The target is a bacterial 2Fe-2S ferredoxin-type domain-containing protein.

Target sequence (residues cited without a prefix): MSDLEFQKRTVKIKLYAEEHSFDVEPDETILQAAMNEGLDPPFSCQIGICTTCRAMLKSGKVEMEERDGLTDDEIEEGYVLTCQSHPLTDDVYVDYDV

Starting antibody Fv (heavy chain H: and light chain L:, each numbered sequentially): VH: QVQLVQSGAEVKKPGASVKVSCKAFGYTFTRDLIHWVRQAPGQGLEWVGWIAPRNGITKYAQKFQGRVTMTRDTSISTAYMELSRLRSDDTAVYYCARLVFLLFAVALDVWGQGTMVTVSS VL: DIQMTQSPSSVSASVGDRVTIACRASQDIGINLNWYQQRPGKAPQLLIYAASNLQSGVPSRFSGSGSGTDFTLTINSLQPEDFATYYCQQSYTQMLTFGGGTKLEIK

All structures and binding outcomes here are computed, and none has been checked by experiment.

Does combining A to W at position H:52, N to R at position H:55 and A to Q at position H:105 cost us any binding?

Prediction: Yes, binding falls far below that of the starting design, our reference until a candidate improves on it. In the reference, H:N55 hydrogen bonds to the backbone and side chain of E37, H:A52 grazes N36, E37 and G38, and H:A105 brushes Q46. The candidate cannot be placed reliably. Crowding and lost hydrogen bonds are both plausible, but the substitutions cannot be judged separately.

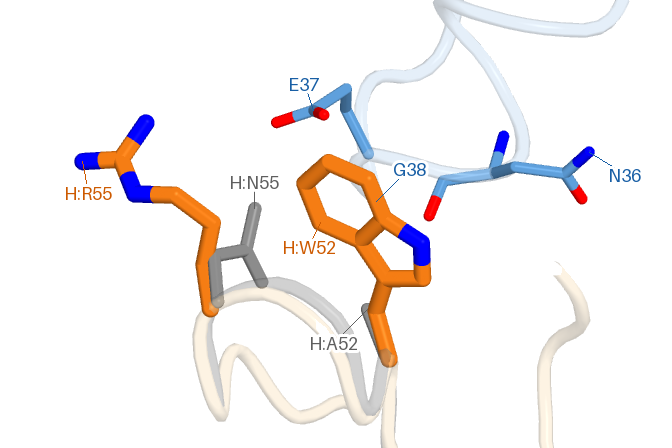
A to W at H:52 and N to R at H:55, overlaid on the reference pose near N36, E37 and G38, with old side chains gray, new ones orange and target residues blue. Throughout, dashed lines are the polar contacts of just the one model drawn; the description keeps to bonds found in a majority of the models.

If A to Y at position H:52, I to N at position H:57 and F to Y at position H:104 were the only differences from the reference, would binding remain the same?

Prediction: No, it would decrease sharply. H:I57 only skims E37, while H:F104 in CDR-H3 rests against I47. No dependable model shows their replacements. A large ring again replaces H:A52, which hints at limited room there without isolating the cause.

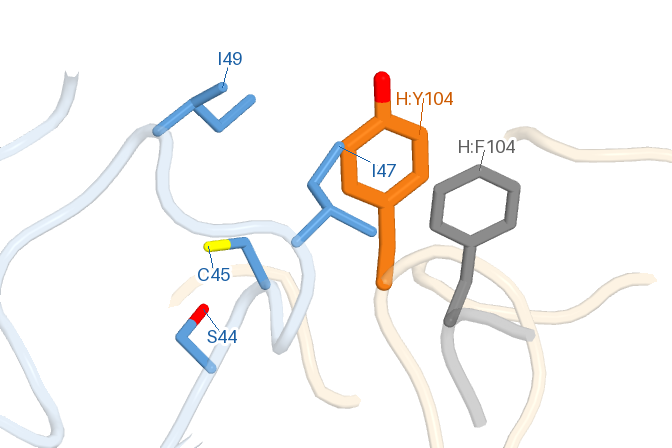
F to Y at H:104, with S44, C45, I47 and I49.

Does binding get worse or better with R to K at position H:31, R to I at position H:54 and I to F at position H:57?

Prediction: Much worse, most likely. H:R31 forms a salt bridge with D27, and H:R54 pairs with E28 and E37, whereas H:I57 makes little contact. The new arrangement is uncertain, but disturbing both arginines probably weakens the match to this acidic surface.

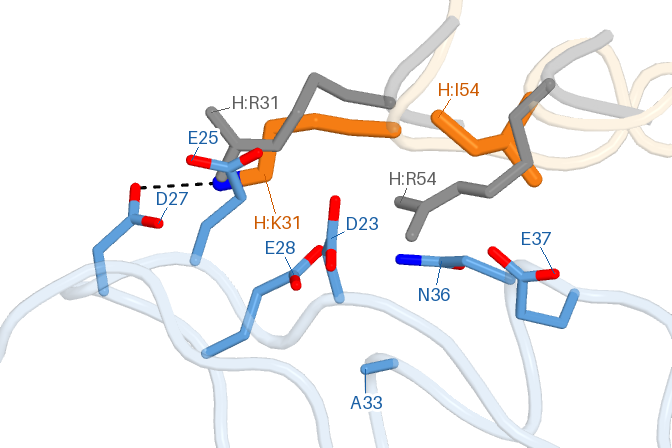
R to K at H:31 and R to I at H:54, with target residues including D27, E28 and E37.

Do we lose anything with A to F at position H:52, I to L at position H:57 and Y to F at position L:92?

Prediction: Yes, a great deal of binding. All three original residues touch the target only lightly, L:Y92 doing so at F43, and the candidate has no trustworthy placement. Every candidate with an aromatic ring at H:52 has fared poorly, though always alongside other substitutions. Light contact need not mean spare room.

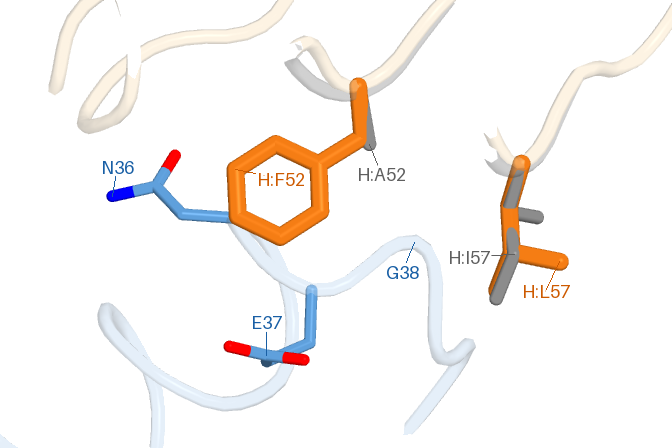
A to F at H:52 and I to L at H:57, overlaid on the reference pose near N36, E37 and G38.

If S to M at position L:91 were the only difference, would binding remain the same?

Prediction: Yes, about the same. Serine and methionine both just reach F43 from CDR-L3, so the longer side chain finds no substantial new contact. Elsewhere, H:R31 gains a salt bridge with E28 and L:Q94 settles against M35, without clear benefit. The reference keeps its serine.

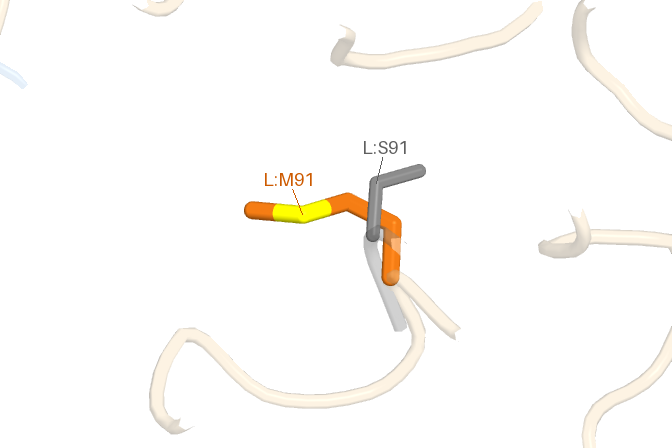
S to M at L:91, with no target residue near enough to draw.

Can you tell whether binding gets worse or better with Q to T at position L:94?

Prediction: Worse, most likely. This CDR-L3 glutamine hydrogen bonds to the backbone of L39 and lies against D40. Threonine is also polar, but it is shorter and branched. It may fail to span the gap, although its position is too uncertain to confirm that.

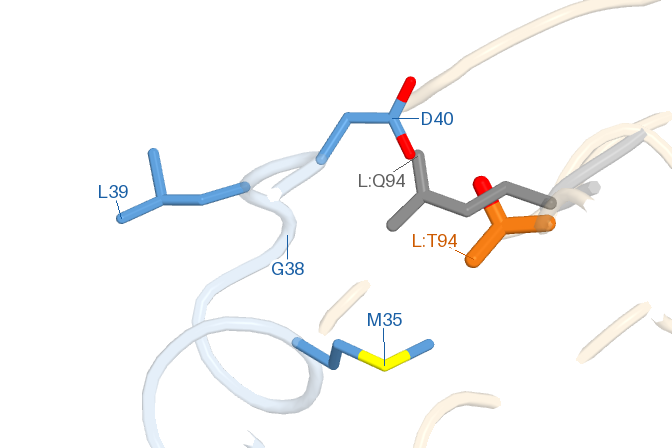
Q to T at L:94, with M35, G38, L39 and D40.

Does N to D at position H:55 cost us anything?

Prediction: Yes, much binding is lost. The CDR-H2 asparagine hydrogen bonds to E37 and its backbone. Aspartate has nearly the same shape, but lacks the amide donor and brings a negative charge toward a glutamate. With no reliable structure for the candidate, that mismatch remains an inference.

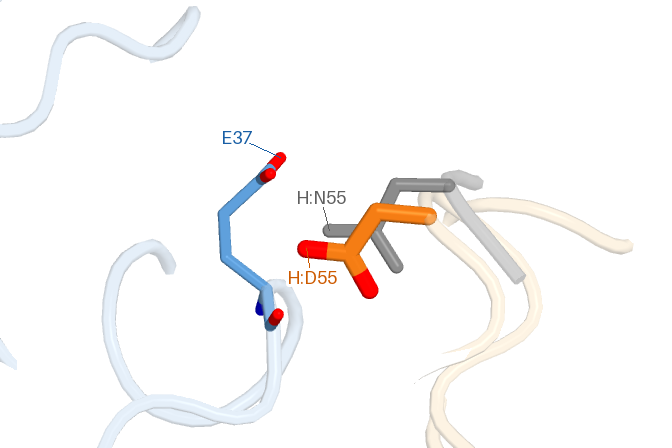
N to D at H:55, beside E37.

With F to S at position H:101 as the sole change, would binding stay the same?

Prediction: No, it would drop steeply. The phenylalanine in CDR-H3 lies across Q32 and M35 on the target's helix. The candidate finds no convincing fit, presumably because a small polar serine cannot replace the ring's broad nonpolar surface.

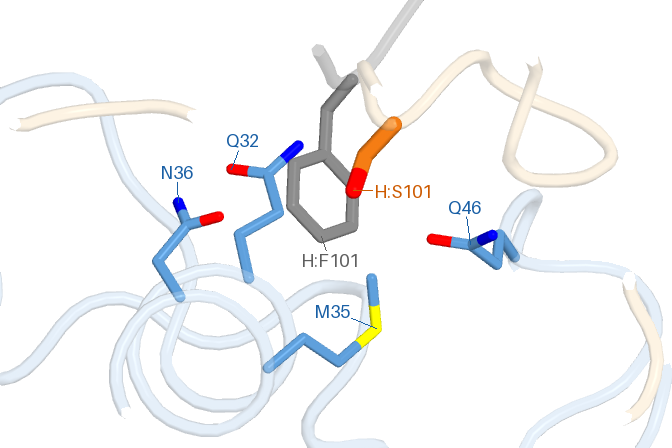
F to S at H:101, with Q32, M35, N36 and Q46.

Is binding worse or better with R to D at position H:31?

Prediction: Far worse, most likely. Besides pairing with D27, this CDR-H1 arginine leans on E25 and makes a backbone hydrogen bond to N36. The aspartate's contacts are unresolved, but reversing the charge would be expected to turn attraction into repulsion.

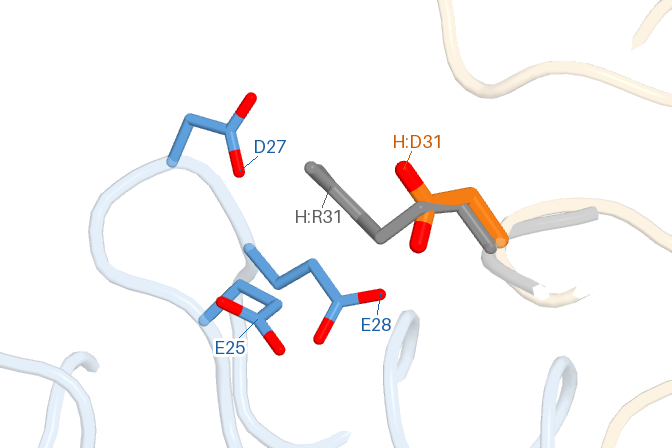
R to D at H:31, with E25, D27 and E28.

Is there a cost to R to K at position H:54?

Prediction: Yes, a large loss of binding. The CDR-H2 arginine forms salt bridges with E28 and E37 while pressing against N36 and E37. Lysine keeps the charge, yet yields no credible complex. Arginine's reach and flat guanidinium group, which donates hydrogen bonds in several directions, probably matter here.

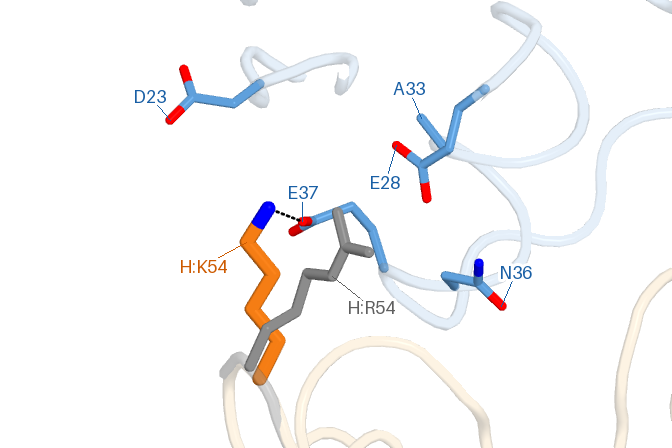
R to K at H:54, with D23, E28, A33, N36 and E37.

If R to K at position H:31 were the only difference, would binding hold steady?

Prediction: No, it would decrease greatly. Lysine could in principle inherit the salt bridge to D27, but the model cannot position this candidate with confidence. Earlier this substitution came with two others. Alone, it suggests that positive charge is not enough at H:31 either.

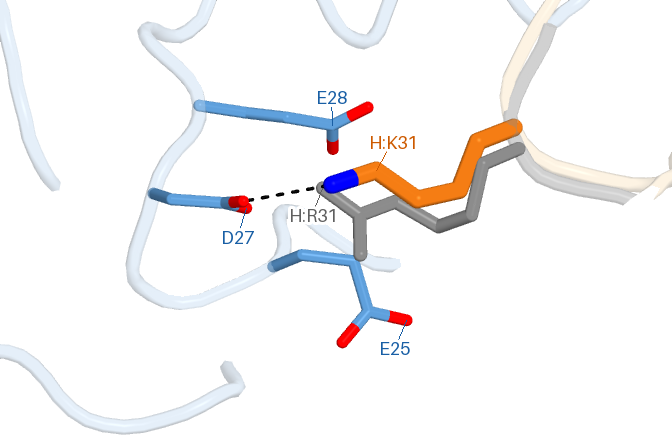
R to K at H:31, with E25, D27 and E28.

Can you tell whether binding gets worse or better with D to N at position H:32, F to Y at position H:104 and A to G at position H:105?

Prediction: Better, most likely. H:N32 grazes N36 as the aspartate did, and H:Y104 keeps the ring contact with I47. H:G105 makes a backbone hydrogen bond to Q46, which alanine only brushed. Elsewhere, H:R31 gains a salt bridge with E25, L:Q94 shifts its packing from D40 to M35, and H:R54 eases off N36.

Removing a negative charge near an acidic target may help, as may glycine's flexibility, but no single substitution can take the credit. All three carry forward into the new reference.

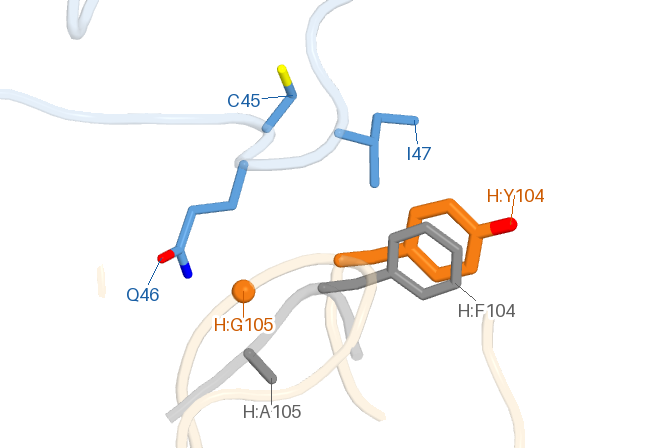
F to Y at H:104 and A to G at H:105, with C45, Q46 and I47.

Does R to G at position H:54 cost us any binding?

Prediction: Yes, the loss is severe. In the updated reference, H:R54 still pairs with E28 and E37. Glycine has no side chain to offer them, and no reliable complex emerges. Together with the lysine result, this points to a need for both arginine's charge and its shape.

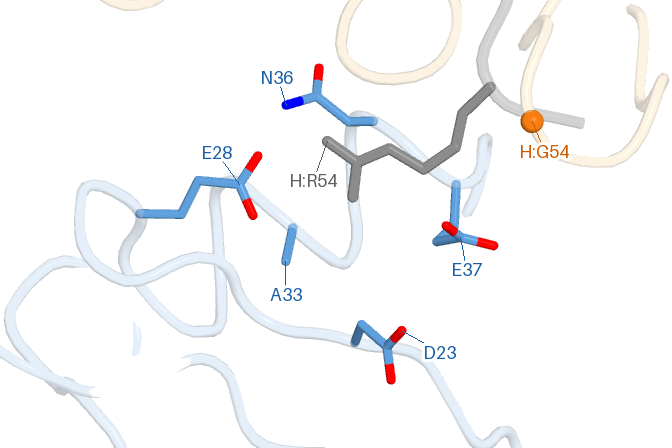
R to G at H:54, with D23, E28, A33, N36 and E37.

If I to R at position H:57 were the only difference from the reference, would binding remain the same?

Prediction: No, it would increase. Isoleucine scarcely reaches E37 and G38, whereas arginine hydrogen bonds to the E37 backbone and lies against G38. A long hydrogen bond donor seems well suited to the end of this helix, where backbone carbonyls tend to be available. H:R31 trades its salt bridge with E25 for one with E28, and H:G105 loses its bond to Q46. H:R57 joins the reference.

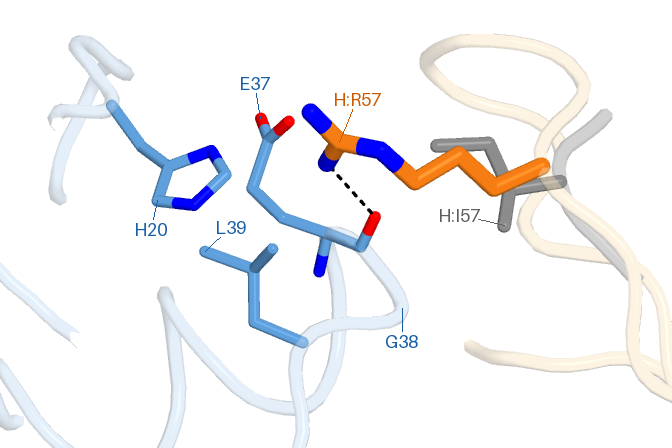
I to R at H:57, with the target's H20, E37, G38 and L39.

Does binding get worse or better with Q to R at position L:94?

Prediction: Most likely neither. Arginine preserves glutamine's contact with M35 and its hydrogen bond to the L39 backbone. It adds a hydrogen bond to the M35 backbone, packing against L39 and D40, and a salt bridge with D40. These richer contacts do not explain the unchanged outcome. The reference retains glutamine.

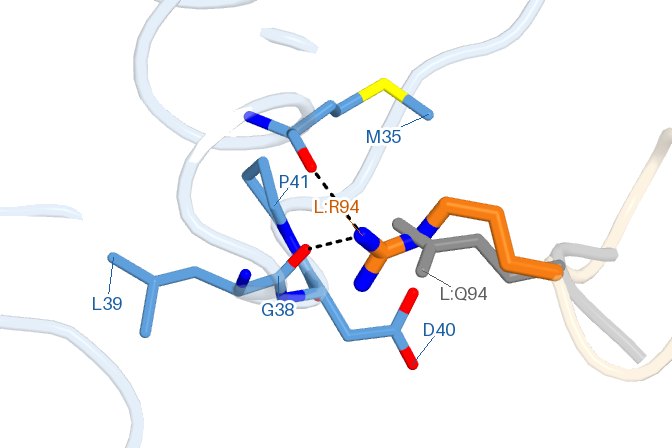
Q to R at L:94, with M35, G38, L39, D40 and P41.

Does L to P at position H:103 cost us anything?

Prediction: No, it gains a great deal of binding. Leucine only skims Q46 and I47, while proline sits against I47. Its CDR-H3 neighbors also engage: H:L102 makes a backbone hydrogen bond to Q46, and H:Y104 meets C45 through packing and a hydrogen bond between their backbones. H:R54 gives up its salt bridge with E37, and L:Q94 its packing against M35.

Proline restricts backbone motion, so it may hold CDR-H3 in a shape that complements this target loop. The candidate becomes the reference.

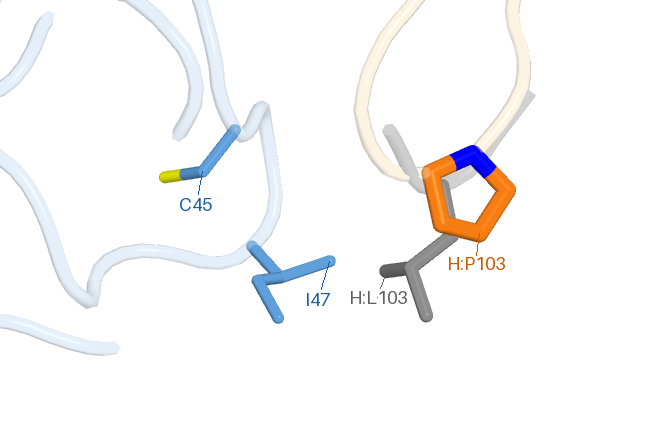
L to P at H:103 near C45 and I47, with the previous binder overlaid on the new pose.

If R to L at position H:57, Y to I at position H:104 and Q to M at position L:94 were the only differences, would binding remain the same?

Prediction: No, it would decrease sharply. H:L57 still meets G38 but lacks the hydrogen bond to E37. H:I104 keeps I47 while losing C45 and I49, and L:M94 rests on M35 in place of the contacts with L39 and D40. H:R54 regains its salt bridge with E37, but H:F101 loses its packing against N36, H:L102 its bond to Q46, and H:P103 its hold on I47. Lost hydrogen bonds and a looser CDR-H3 probably both contribute, in unknown shares. The reference stands.

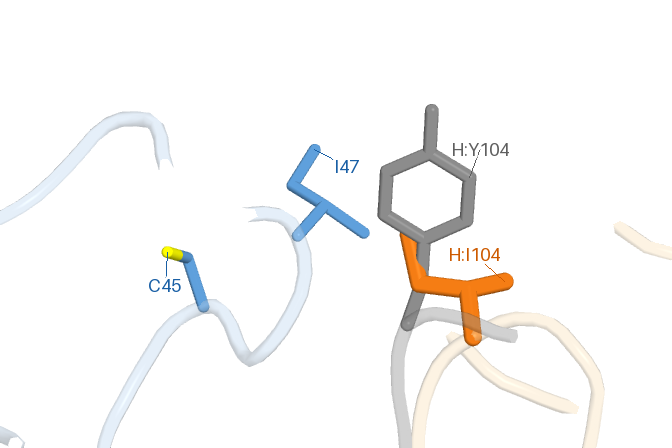
Y to I at H:104 near C45 and I47, with the previous binder overlaid on the new pose.

The best design overall carries D to N at position H:32, I to R at position H:57, L to P at position H:103, F to Y at position H:104 and A to G at position H:105. Its interface is modelled with confidence, and it is predicted to bind far better than the start.

Final sequence: VH: QVQLVQSGAEVKKPGASVKVSCKAFGYTFTRNLIHWVRQAPGQGLEWVGWIAPRNGRTKYAQKFQGRVTMTRDTSISTAYMELSRLRSDDTAVYYCARLVFLPYGVALDVWGQGTMVTVSS VL: DIQMTQSPSSVSASVGDRVTIACRASQDIGINLNWYQQRPGKAPQLLIYAASNLQSGVPSRFSGSGSGTDFTLTINSLQPEDFATYYCQQSYTQMLTFGGGTKLEIK

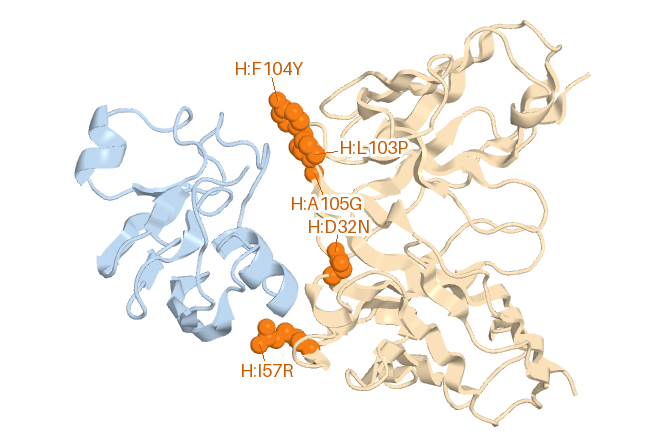
The whole final complex, with the target pale blue, the binder pale orange and side chains that differ from the start as orange spheres.

Against this target, the predictions favor arginine at H:31 and H:54, facing the acidic D27 and E28. Around E37 and G38 they favor hydrogen bond donors, with asparagine at H:55 and arginine at H:57. H:L33 and H:W50 add packing against N36 and G38, though neither is varied. At L:94, a long polar side chain that reaches the L39 backbone appears sufficient, whether glutamine or arginine.

In CDR-H3, the predictions favor phenylalanine at H:101 against the helix and proline at H:103 against I47. Tyrosine at H:104 covers C45, I47 and I49, and H:V106 meets F43. In the final model, the backbones of both H:L102 and H:G105 bond to Q46. The support for H:N32, H:Y104 and H:G105 applies to them as a group.

The predictions argue against negative charge at H:31 or H:55, lysine as a stand-in at H:31 or H:54, and short side chains at H:54, H:101 or L:94. Less certainly, because the evidence comes from combined substitutions, they also disfavor bulky rings at H:52 and nonpolar replacements for the donors at H:57 and L:94.